# Reading a nanobody interface on a SOUL heme-binding protein

The surface this nanobody (VHH) covers on the SOUL heme-binding protein from Rhodobacterales consists of a helix and neighboring loops, with aromatic side chains among charged and polar ones. All structures and outcomes here are computed, and none has been measured.

Target: MLSRATKAITAFAGLLSVTACSILGSAAAPEPDYSLALAEPPFELRDYGELVVVRTTVNDGSRAAFGRLFDYISGANSGAREIAMTAPVLNTDTANGAKIAMTVPVLQTQEASREMVFILPDSLTLDTAPAPTDPRVSLATIPPRRVAVVRYSGSMSKRASAEETRLRNWIASKDLTPAGPAEVAGYNPPWTLPSHRRNEVLIPVKRD

Starting nanobody: EVQLVESGGGLVQAGGSLRLSCVASGITLENLQLAWYRQPPGNERDWVATILGEFTSYADSVKGRFTVSRDNAKNTLYLQMNSLEPEDTATYYCWDLTNKIWGQGTLVTVSS

The two are predicted to dock like this:
Amino acid sequence: MLSRATKAITAFAGLLSVTACSILGSAAAPEPDYSLALAEPPFELRDYGELVVVRTTVNDGSRAAFGRLFDYISGANSGAREIAMTAPVLNTDTANGAKIAMTVPVLQTQEASREMVFILPDSLTLDTAPAPTDPRVSLATIPPRRVAVVRYSGSMSKRASAEETRLRNWIASKDLTPAGPAEVAGYNPPWTLPSHRRNEVLIPVKRD
Amino acid sequence: EVQLVESGGGLVQAGGSLRLSCVASGITLENLQLAWYRQPPGNERDWVATILGEFTSYADSVKGRFTVSRDNAKNTLYLQMNSLEPEDTATYYCWDLTNKIWGQGTLVTVSS
Repeated sequence: MLSRATKAITAFAGLLSVTACSILGSAAAPEPDYSLALAEPPFELRDYGELVVVRTTVNDGSRAAFGRLFDYISGANSGAREIAMTAPVLNTDTANGAKIAMTVPVLQTQEASREMVFILPDSLTLDTAPAPTDPRVSLATIPPRRVAVVRYSGSMSKRASAEETRLRNWIASKDLTPAGPAEVAGYNPPWTLPSHRRNEVLIPVKRD
Repeated sequence: EVQLVESGGGLVQAGGSLRLSCVASGITLENLQLAWYRQPPGNERDWVATILGEFTSYADSVKGRFTVSRDNAKNTLYLQMNSLEPEDTATYYCWDLTNKIWGQGTLVTVSS
């Protein structure tokens, strides 16, 4: 009913989404779908649908946080055994325990109560995602949102503050209004050479 | 053609050790999410261990006894199995979760 300005922007954006998917071949992880509302490289404006995620705090370090989320997607989930034994979809040559493919990006919030977030595959909903067995890991949703993005390479953490500043200047130049804190997204395994990494800063912006 | 070929299975007495190998051809294992599964006779495949870079995860039944590792120079995934028990008897498979490719399997028989 209230269709946004999809008529002018949607026509240009479709091809960029296909190109972004081909870059993931070296990292071999799927990426959540989005509609590209505006592209002015290295900046983008993206519309994401609802995302189902697992999250944990990073108070004990990023390595420990990653390990907990990695355990979850690898089989540290009690619901996966029950779903795998009863659900026909999980009987498709899969073993006991749900196999959950890692998606990209891995998100970290930039506030004092920092969290690490894995985005689950689109095939999972909050109701169908298996429950974590580790009490420090929780399922959640990220509601649909419009997100301003800047893409960069090199050291994810060392450059994040400067790239956030660049992104905020771009947001202002487009008369967009920030709607939440910045997030830093990593698209590659941590052992990828910095010059070959895809990193992003994400800032939610208001729609309408 | 992409192939994963397991080896190192065999007959071993309870308490013994085995090291399984999974050699890849046609694909580079570096940066892939890789796993070991096992299928006991007459049963479904069960998850054993997963590796992604430096991160590893294990099924509760094998924690402390089994170790998964990867040698990128040899393009080989390993499973070191110690303190083997008769319940570990199964065909062991390597699995490339990223590209959805199974190996052919290697049989491990643990006798009492």

The target's helix carries Arg63, Phe66, Gly67, Phe70, Asp71 and Ser74, while its loops supply Ala27, Lys99 to Met102, and Pro189 to Trp191. Numbering is sequential along each chain, with no antibody scheme. Mutations are always in the binder, and each mutant is compared with the parent, the best design so far.

## 1. G53Y

Problem: What does G53Y in CDR2 do?

Solution: It ranks far higher and becomes the parent. Gly53 only grazes the target's Trp191, whereas tyrosine packs against Phe66, Pro189 and Trp191, probably filling space among their rings. The pose shifts: binder Asn31 leaves Trp191, and binder Gln33 gains a hydrogen bond to the target's Ile100 backbone.

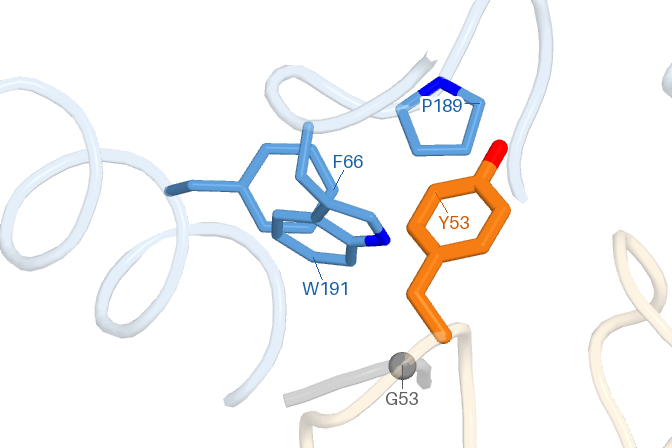
G53Y beside Phe66, Pro189 and Trp191, with the old side chain gray, the new one orange and target residues blue. Only one of the repeated predictions is pictured each time, with dashes for its possible hydrogen bonds; the text counts only contacts that most of the models share.

## 2. F55G

Problem: How does F55G in CDR2 fare?

Solution: It ranks far worse. Phe55 lies against the target's Arg63, Phe66, Gly67 and Phe70. Glycine holds no steady contact and the pose changes, suggesting that the ring anchors the binder on the helix.

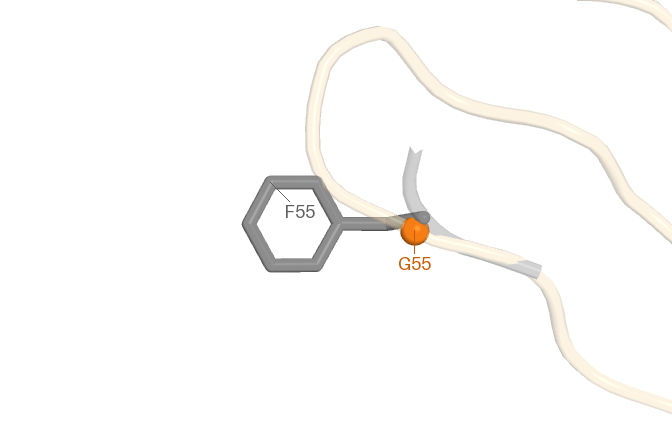
F55G, with the old binder laid onto the new pose and no target residue near enough to draw.

## 3. E30V+N31V+L32F

Problem: What follows from E30V+N31V+L32F in CDR1?

Solution: A predicted gain makes this the parent. Leu32 touches the target's Ala27, while Phe32 packs on Pro189 and Trp191; neither valine makes steady contact. Binder Tyr53 also reaches target Met102, and framework Asn72 meets Trp191. Added ring packing may help, but no mutation is tested alone.

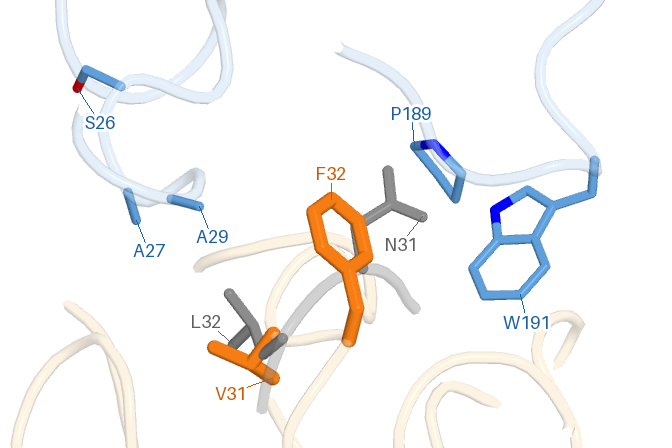
L32F and N31V near target Ala27, Pro189 and Trp191.

## 4. I27S+Q33K+L97V

Problem: How does I27S+Q33K+L97V, spanning CDR1 and CDR3, compare?

Solution: It ranks far lower, with no reliable pose. In the parent, Ile27 has no steady contact, Leu97 rests on target Lys99, and Gln33 hydrogen-bonds to the target backbone at Ile100 and Met102. Losing that amide is one possible cause.

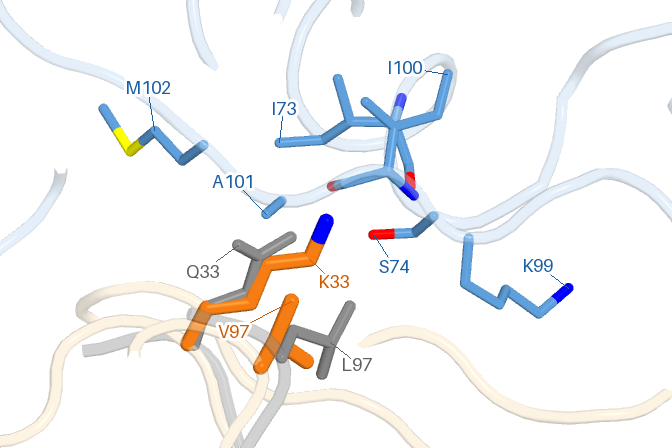
Q33K and L97V laid onto the parent's pose, near target Lys99, Ile100, Ala101 and Met102.

## 5. F55L

Problem: What is the effect of F55L in CDR2?

Solution: The predicted loss is large, and the binder cannot be placed confidently. Leucine is still hydrophobic, so the target helix around Gly67 seems to need the broad, flat face of phenylalanine.

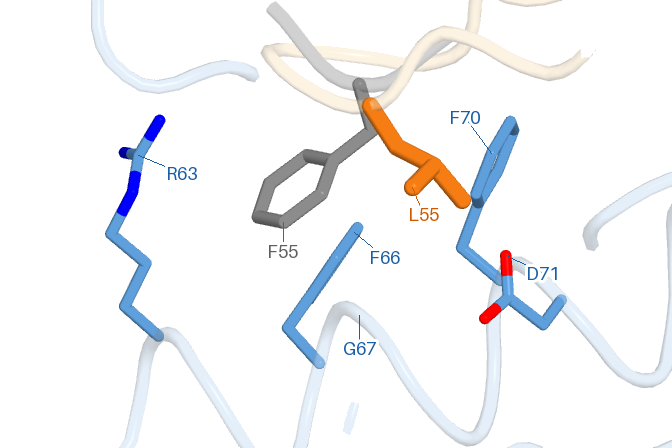
F55L laid onto the parent's pose, beside target Arg63, Phe66, Gly67 and Phe70.

## 6. L97T

Problem: Where does L97T in CDR3 rank?

Solution: It ranks about level, and the parent stays. The smaller, more polar threonine trades packing on target Lys99 for Ala101, apparently an even exchange.

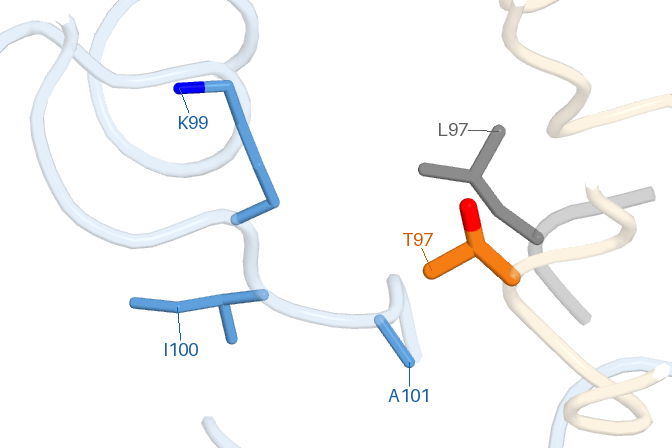
L97T beside target Lys99, Ile100 and Ala101.

## 7. F55W+T98V+N99T

Problem: What does F55W+T98V+N99T do across CDR2 and CDR3?

Solution: It ranks far worse and yields no dependable pose. The parent's Thr98 only brushes target Pro30 and Ala101, and Asn99 has no steady contact. Tryptophan may be too bulky for Phe55's place on the helix, though the CDR3 mutations could contribute.

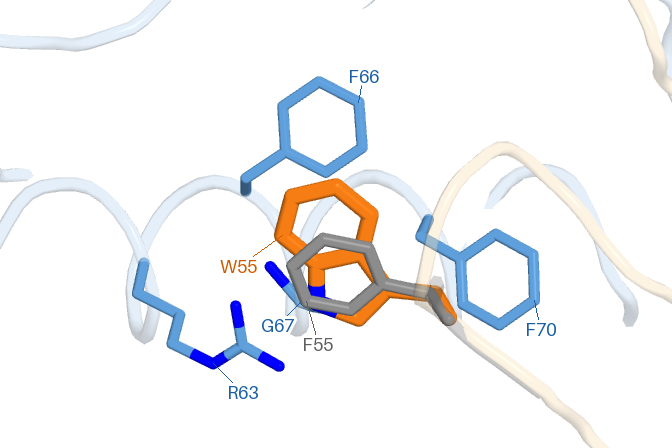
F55W laid onto the parent's pose, against target Arg63, Phe66, Gly67 and Phe70.

## 8. Y53W

Problem: How does Y53W in CDR2 fare?

Solution: It is predicted to impair binding greatly. Tryptophan keeps the target's Phe66, Pro189, Pro190 and Trp191 and adds Asn188, but loses Met102, while binder Asn72 leaves Trp191. The larger ring may fit less well, though these contacts hardly explain so large a drop.

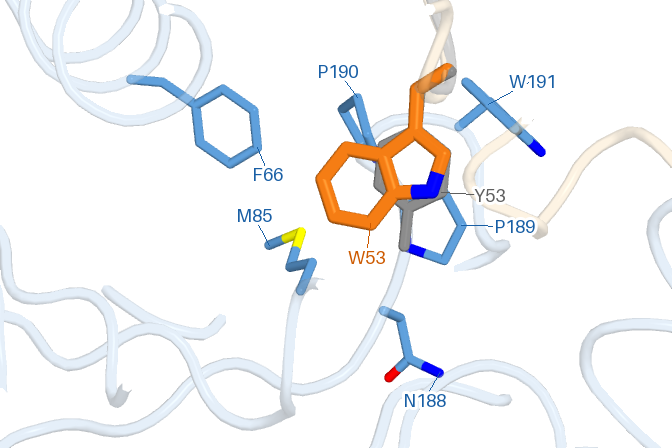
Y53W near target Phe66, Asn188, Pro189 and Trp191, with the old binder laid onto the new pose.

## 9. Q33M+F55R+T56I

Problem: What comes of Q33M+F55R+T56I in CDR1 and CDR2?

Solution: It ranks far lower, without a trustworthy pose. Methionine lacks Gln33's hydrogen-bonding amide, and arginine replaces Phe55's ring with a positive charge near target Arg63. Either could matter; Thr56 only skims target Phe70 in the parent.

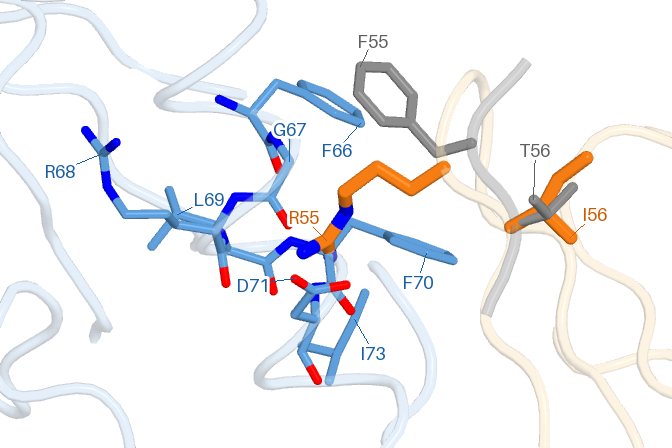
F55R and T56I laid onto the parent's pose, near target Phe66, Gly67 and Phe70.

## 10. L29I+L52V+L97D

Problem: How does L29I+L52V+L97D, one mutation per CDR, compare?

Solution: A large predicted loss results, and the pose is uncertain. Leu52 packs on the target's Phe66, Phe70 and Met102, which the shorter valine may not reach. Leu29 has no steady contact, but Asp97 adds a charge where leucine meets target Lys99, so the cause stays open.

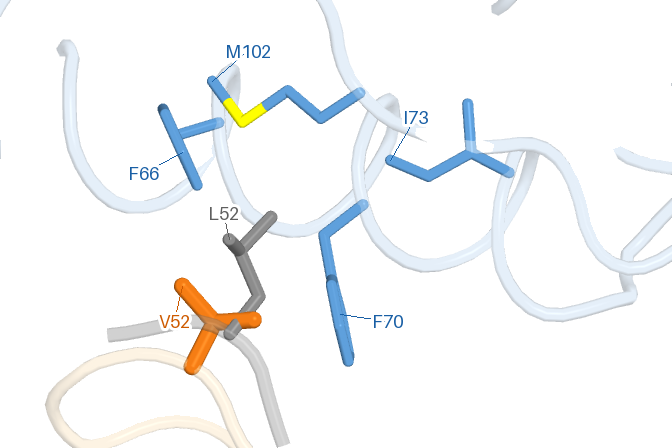
L52V laid onto the parent's pose, among target Phe66, Phe70, Ile73 and Met102.

## 11. I51F+L52E+E54F

Problem: What does I51F+L52E+E54F do to CDR2?

Solution: It ranks far worse, and no convincing pose emerges. Ile51, which just touches target Phe70, grows bulkier, and Glu54's salt bridge to target Arg63 is removed. Glu52 puts a charge in leucine's hydrophobic site, a plausible but unproven cause.

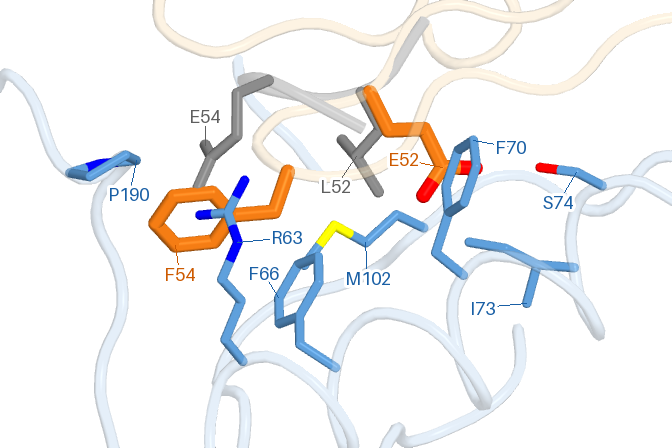
E54F and L52E laid onto the parent's pose, near target Arg63, Phe66, Phe70 and Met102.

## 12. G26Y+S57K+L97T

Problem: Where does G26Y+S57K+L97T, touching each CDR, rank?

Solution: It ranks better and becomes the parent. Ser57 packs only on target Phe70, while lysine extends to Asp71, Ser74 and Gly75, its charge perhaps suiting the aspartate. Tyr26 has no steady contact, Thr97 moves to target Ala101, and binder Phe32 gains target Ala29. L97T alone was neutral, so Lys57 is a likely contributor, though not isolated.

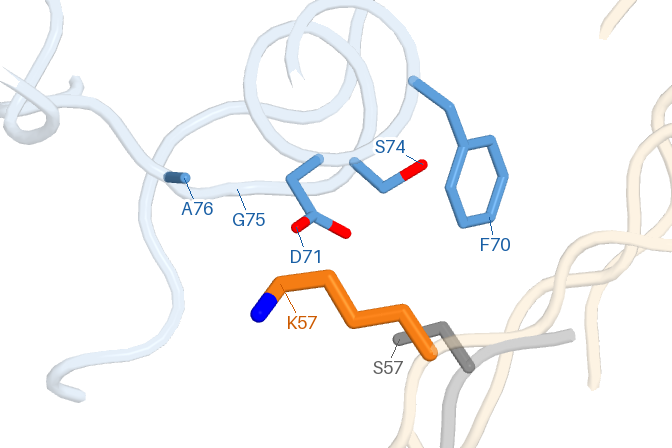
S57K beside target Phe70, Asp71, Ser74 and Gly75.

## 13. V30E+F32S+K57S

Problem: What follows from V30E+F32S+K57S in CDR1 and CDR2?

Solution: It ranks lower. Ser32 gives up phenylalanine's packing on target Ala29, Pro189 and Trp191, and Ser57 keeps only Phe70. Glu30 swaps valine's contact with target Ala27 for a hydrogen bond to Trp191, which apparently does not compensate.

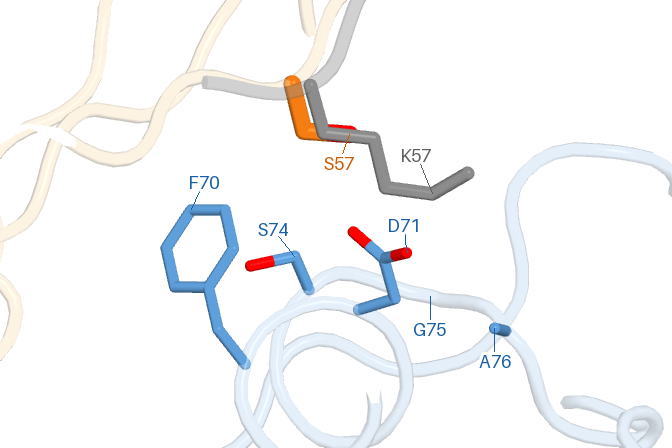
K57S beside target Phe70, Asp71, Ser74 and Gly75.

## 14. V30E+Y53G+N99H

Problem: How does V30E+Y53G+N99H, spread over the CDRs, fare?

Solution: It is predicted to impair binding. Gly53 and Glu30 make only glancing contact around target Trp191, while His99 touches target Ala27 as asparagine does. The pose shifts, and binder Phe32 loses Ala29 and Pro189. Removing Tyr53's ring probably matters most, given mutant 1.

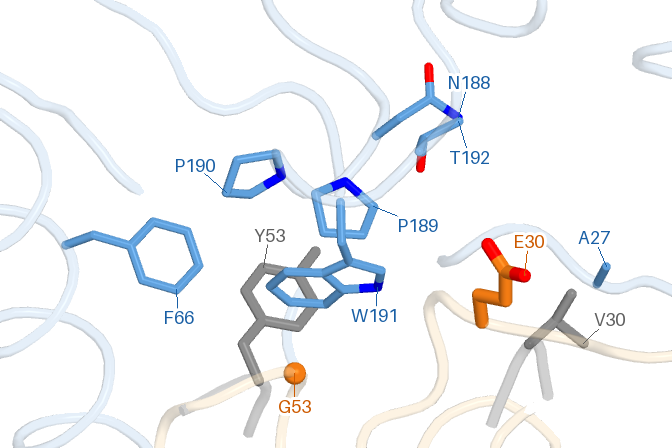
Y53G and V30E near target Ala27, Phe66, Pro189 and Trp191.

## 15. Q33R+T50Y+L52F

Problem: What is the effect of Q33R+T50Y+L52F in CDR1 and CDR2?

Solution: It ranks far lower and cannot be positioned reliably. Gln33 sits against target Met102, Thr50 against Phe70, and Leu52 against both. Every replacement is larger, so crowding is plausible.

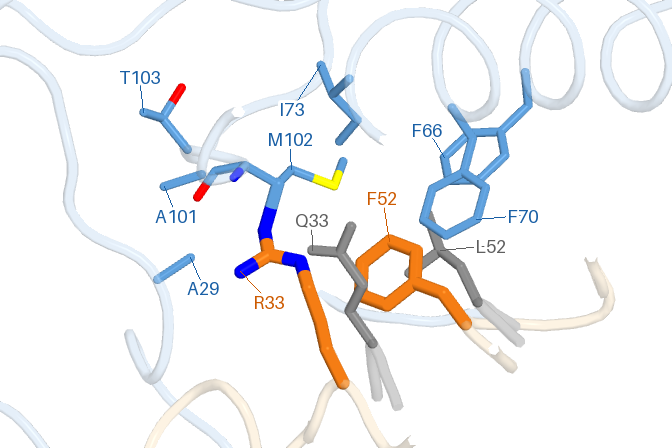
Q33R and L52F laid onto the parent's pose, near target Phe66, Phe70, Ala101 and Met102.

## 16. E54Y

Problem: What does E54Y in CDR2 do?

Solution: The rank is essentially unchanged, and the parent stays. Tyrosine gives up the salt bridge to target Arg63 and packs on Pro190 and Trp191 instead, so the bridge appears replaceable.

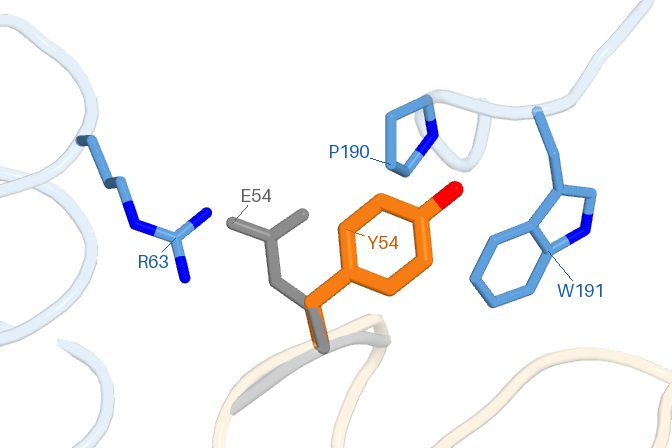
E54Y with target Arg63, Pro190 and Trp191.

## 17. Q33Y

Problem: How does Q33Y in CDR1 compare?

Solution: It ranks far worse. Tyrosine still hydrogen-bonds to the target's Ile100 backbone and packs on Ala101 and Met102, and it adds packing and a backbone hydrogen bond at Ile73. The bond to Met102's backbone disappears, however, suggesting that glutamine's compact amide matches this loop better.

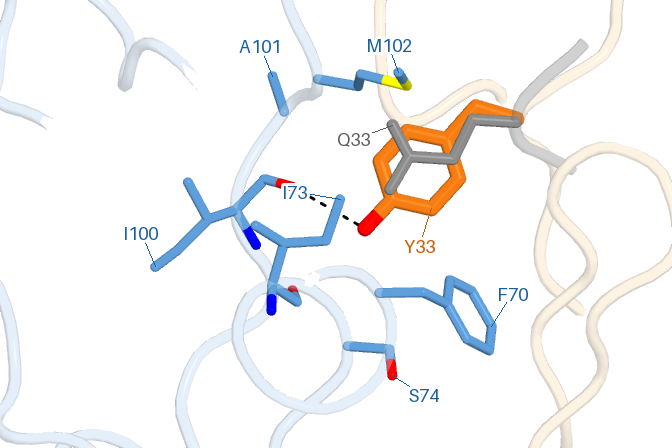
Q33Y among target Ile73, Ile100, Ala101 and Met102.

## What the predictions favor

The best design is mutant 12, which carries G26Y+E30V+N31V+L32F+G53Y+S57K+L97T. It ranks far higher than the start and has a confidently predicted interface.

Final nanobody: EVQLVESGGGLVQAGGSLRLSCVASYITLVVFQLAWYRQPPGNERDWVATILYEFTKYADSVKGRFTVSRDNAKNTLYLQMNSLEPEDTATYYCWDTTNKIWGQGTLVTVSS

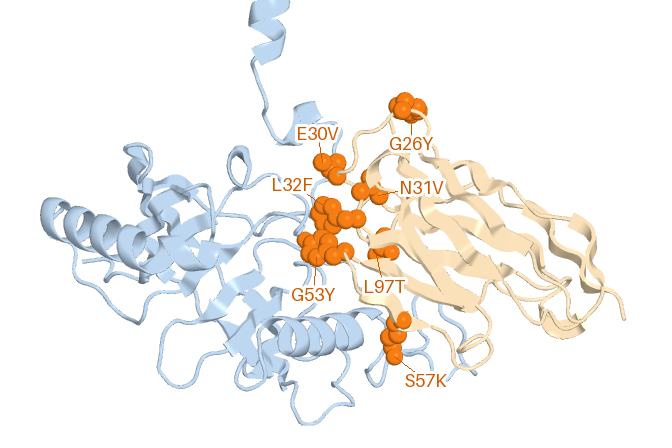
The final complex, with the target pale blue, the binder pale orange and side chains that differ from the start as orange spheres.

The predictions most clearly favor binder Phe55 flat against the target helix, Tyr53 among the target's Phe66, Met102, Pro189 and Trp191, and Gln33 bonding to the target backbone at Ile100 and Met102.

Combined mutants give weaker support to a medium hydrophobic side chain at binder position 52, an aromatic ring at 32 facing target Trp191, and a long lysine at 57 reaching toward target Asp71. Position 54 accepts glutamate or tyrosine, and 97 leucine or threonine.

The predictions argue against shrinking Phe55, removing or enlarging Tyr53's ring, and putting tyrosine at 33. Charge at 52 and extra bulk at 50, 52 or 55 also look risky, although these appear only alongside other mutations.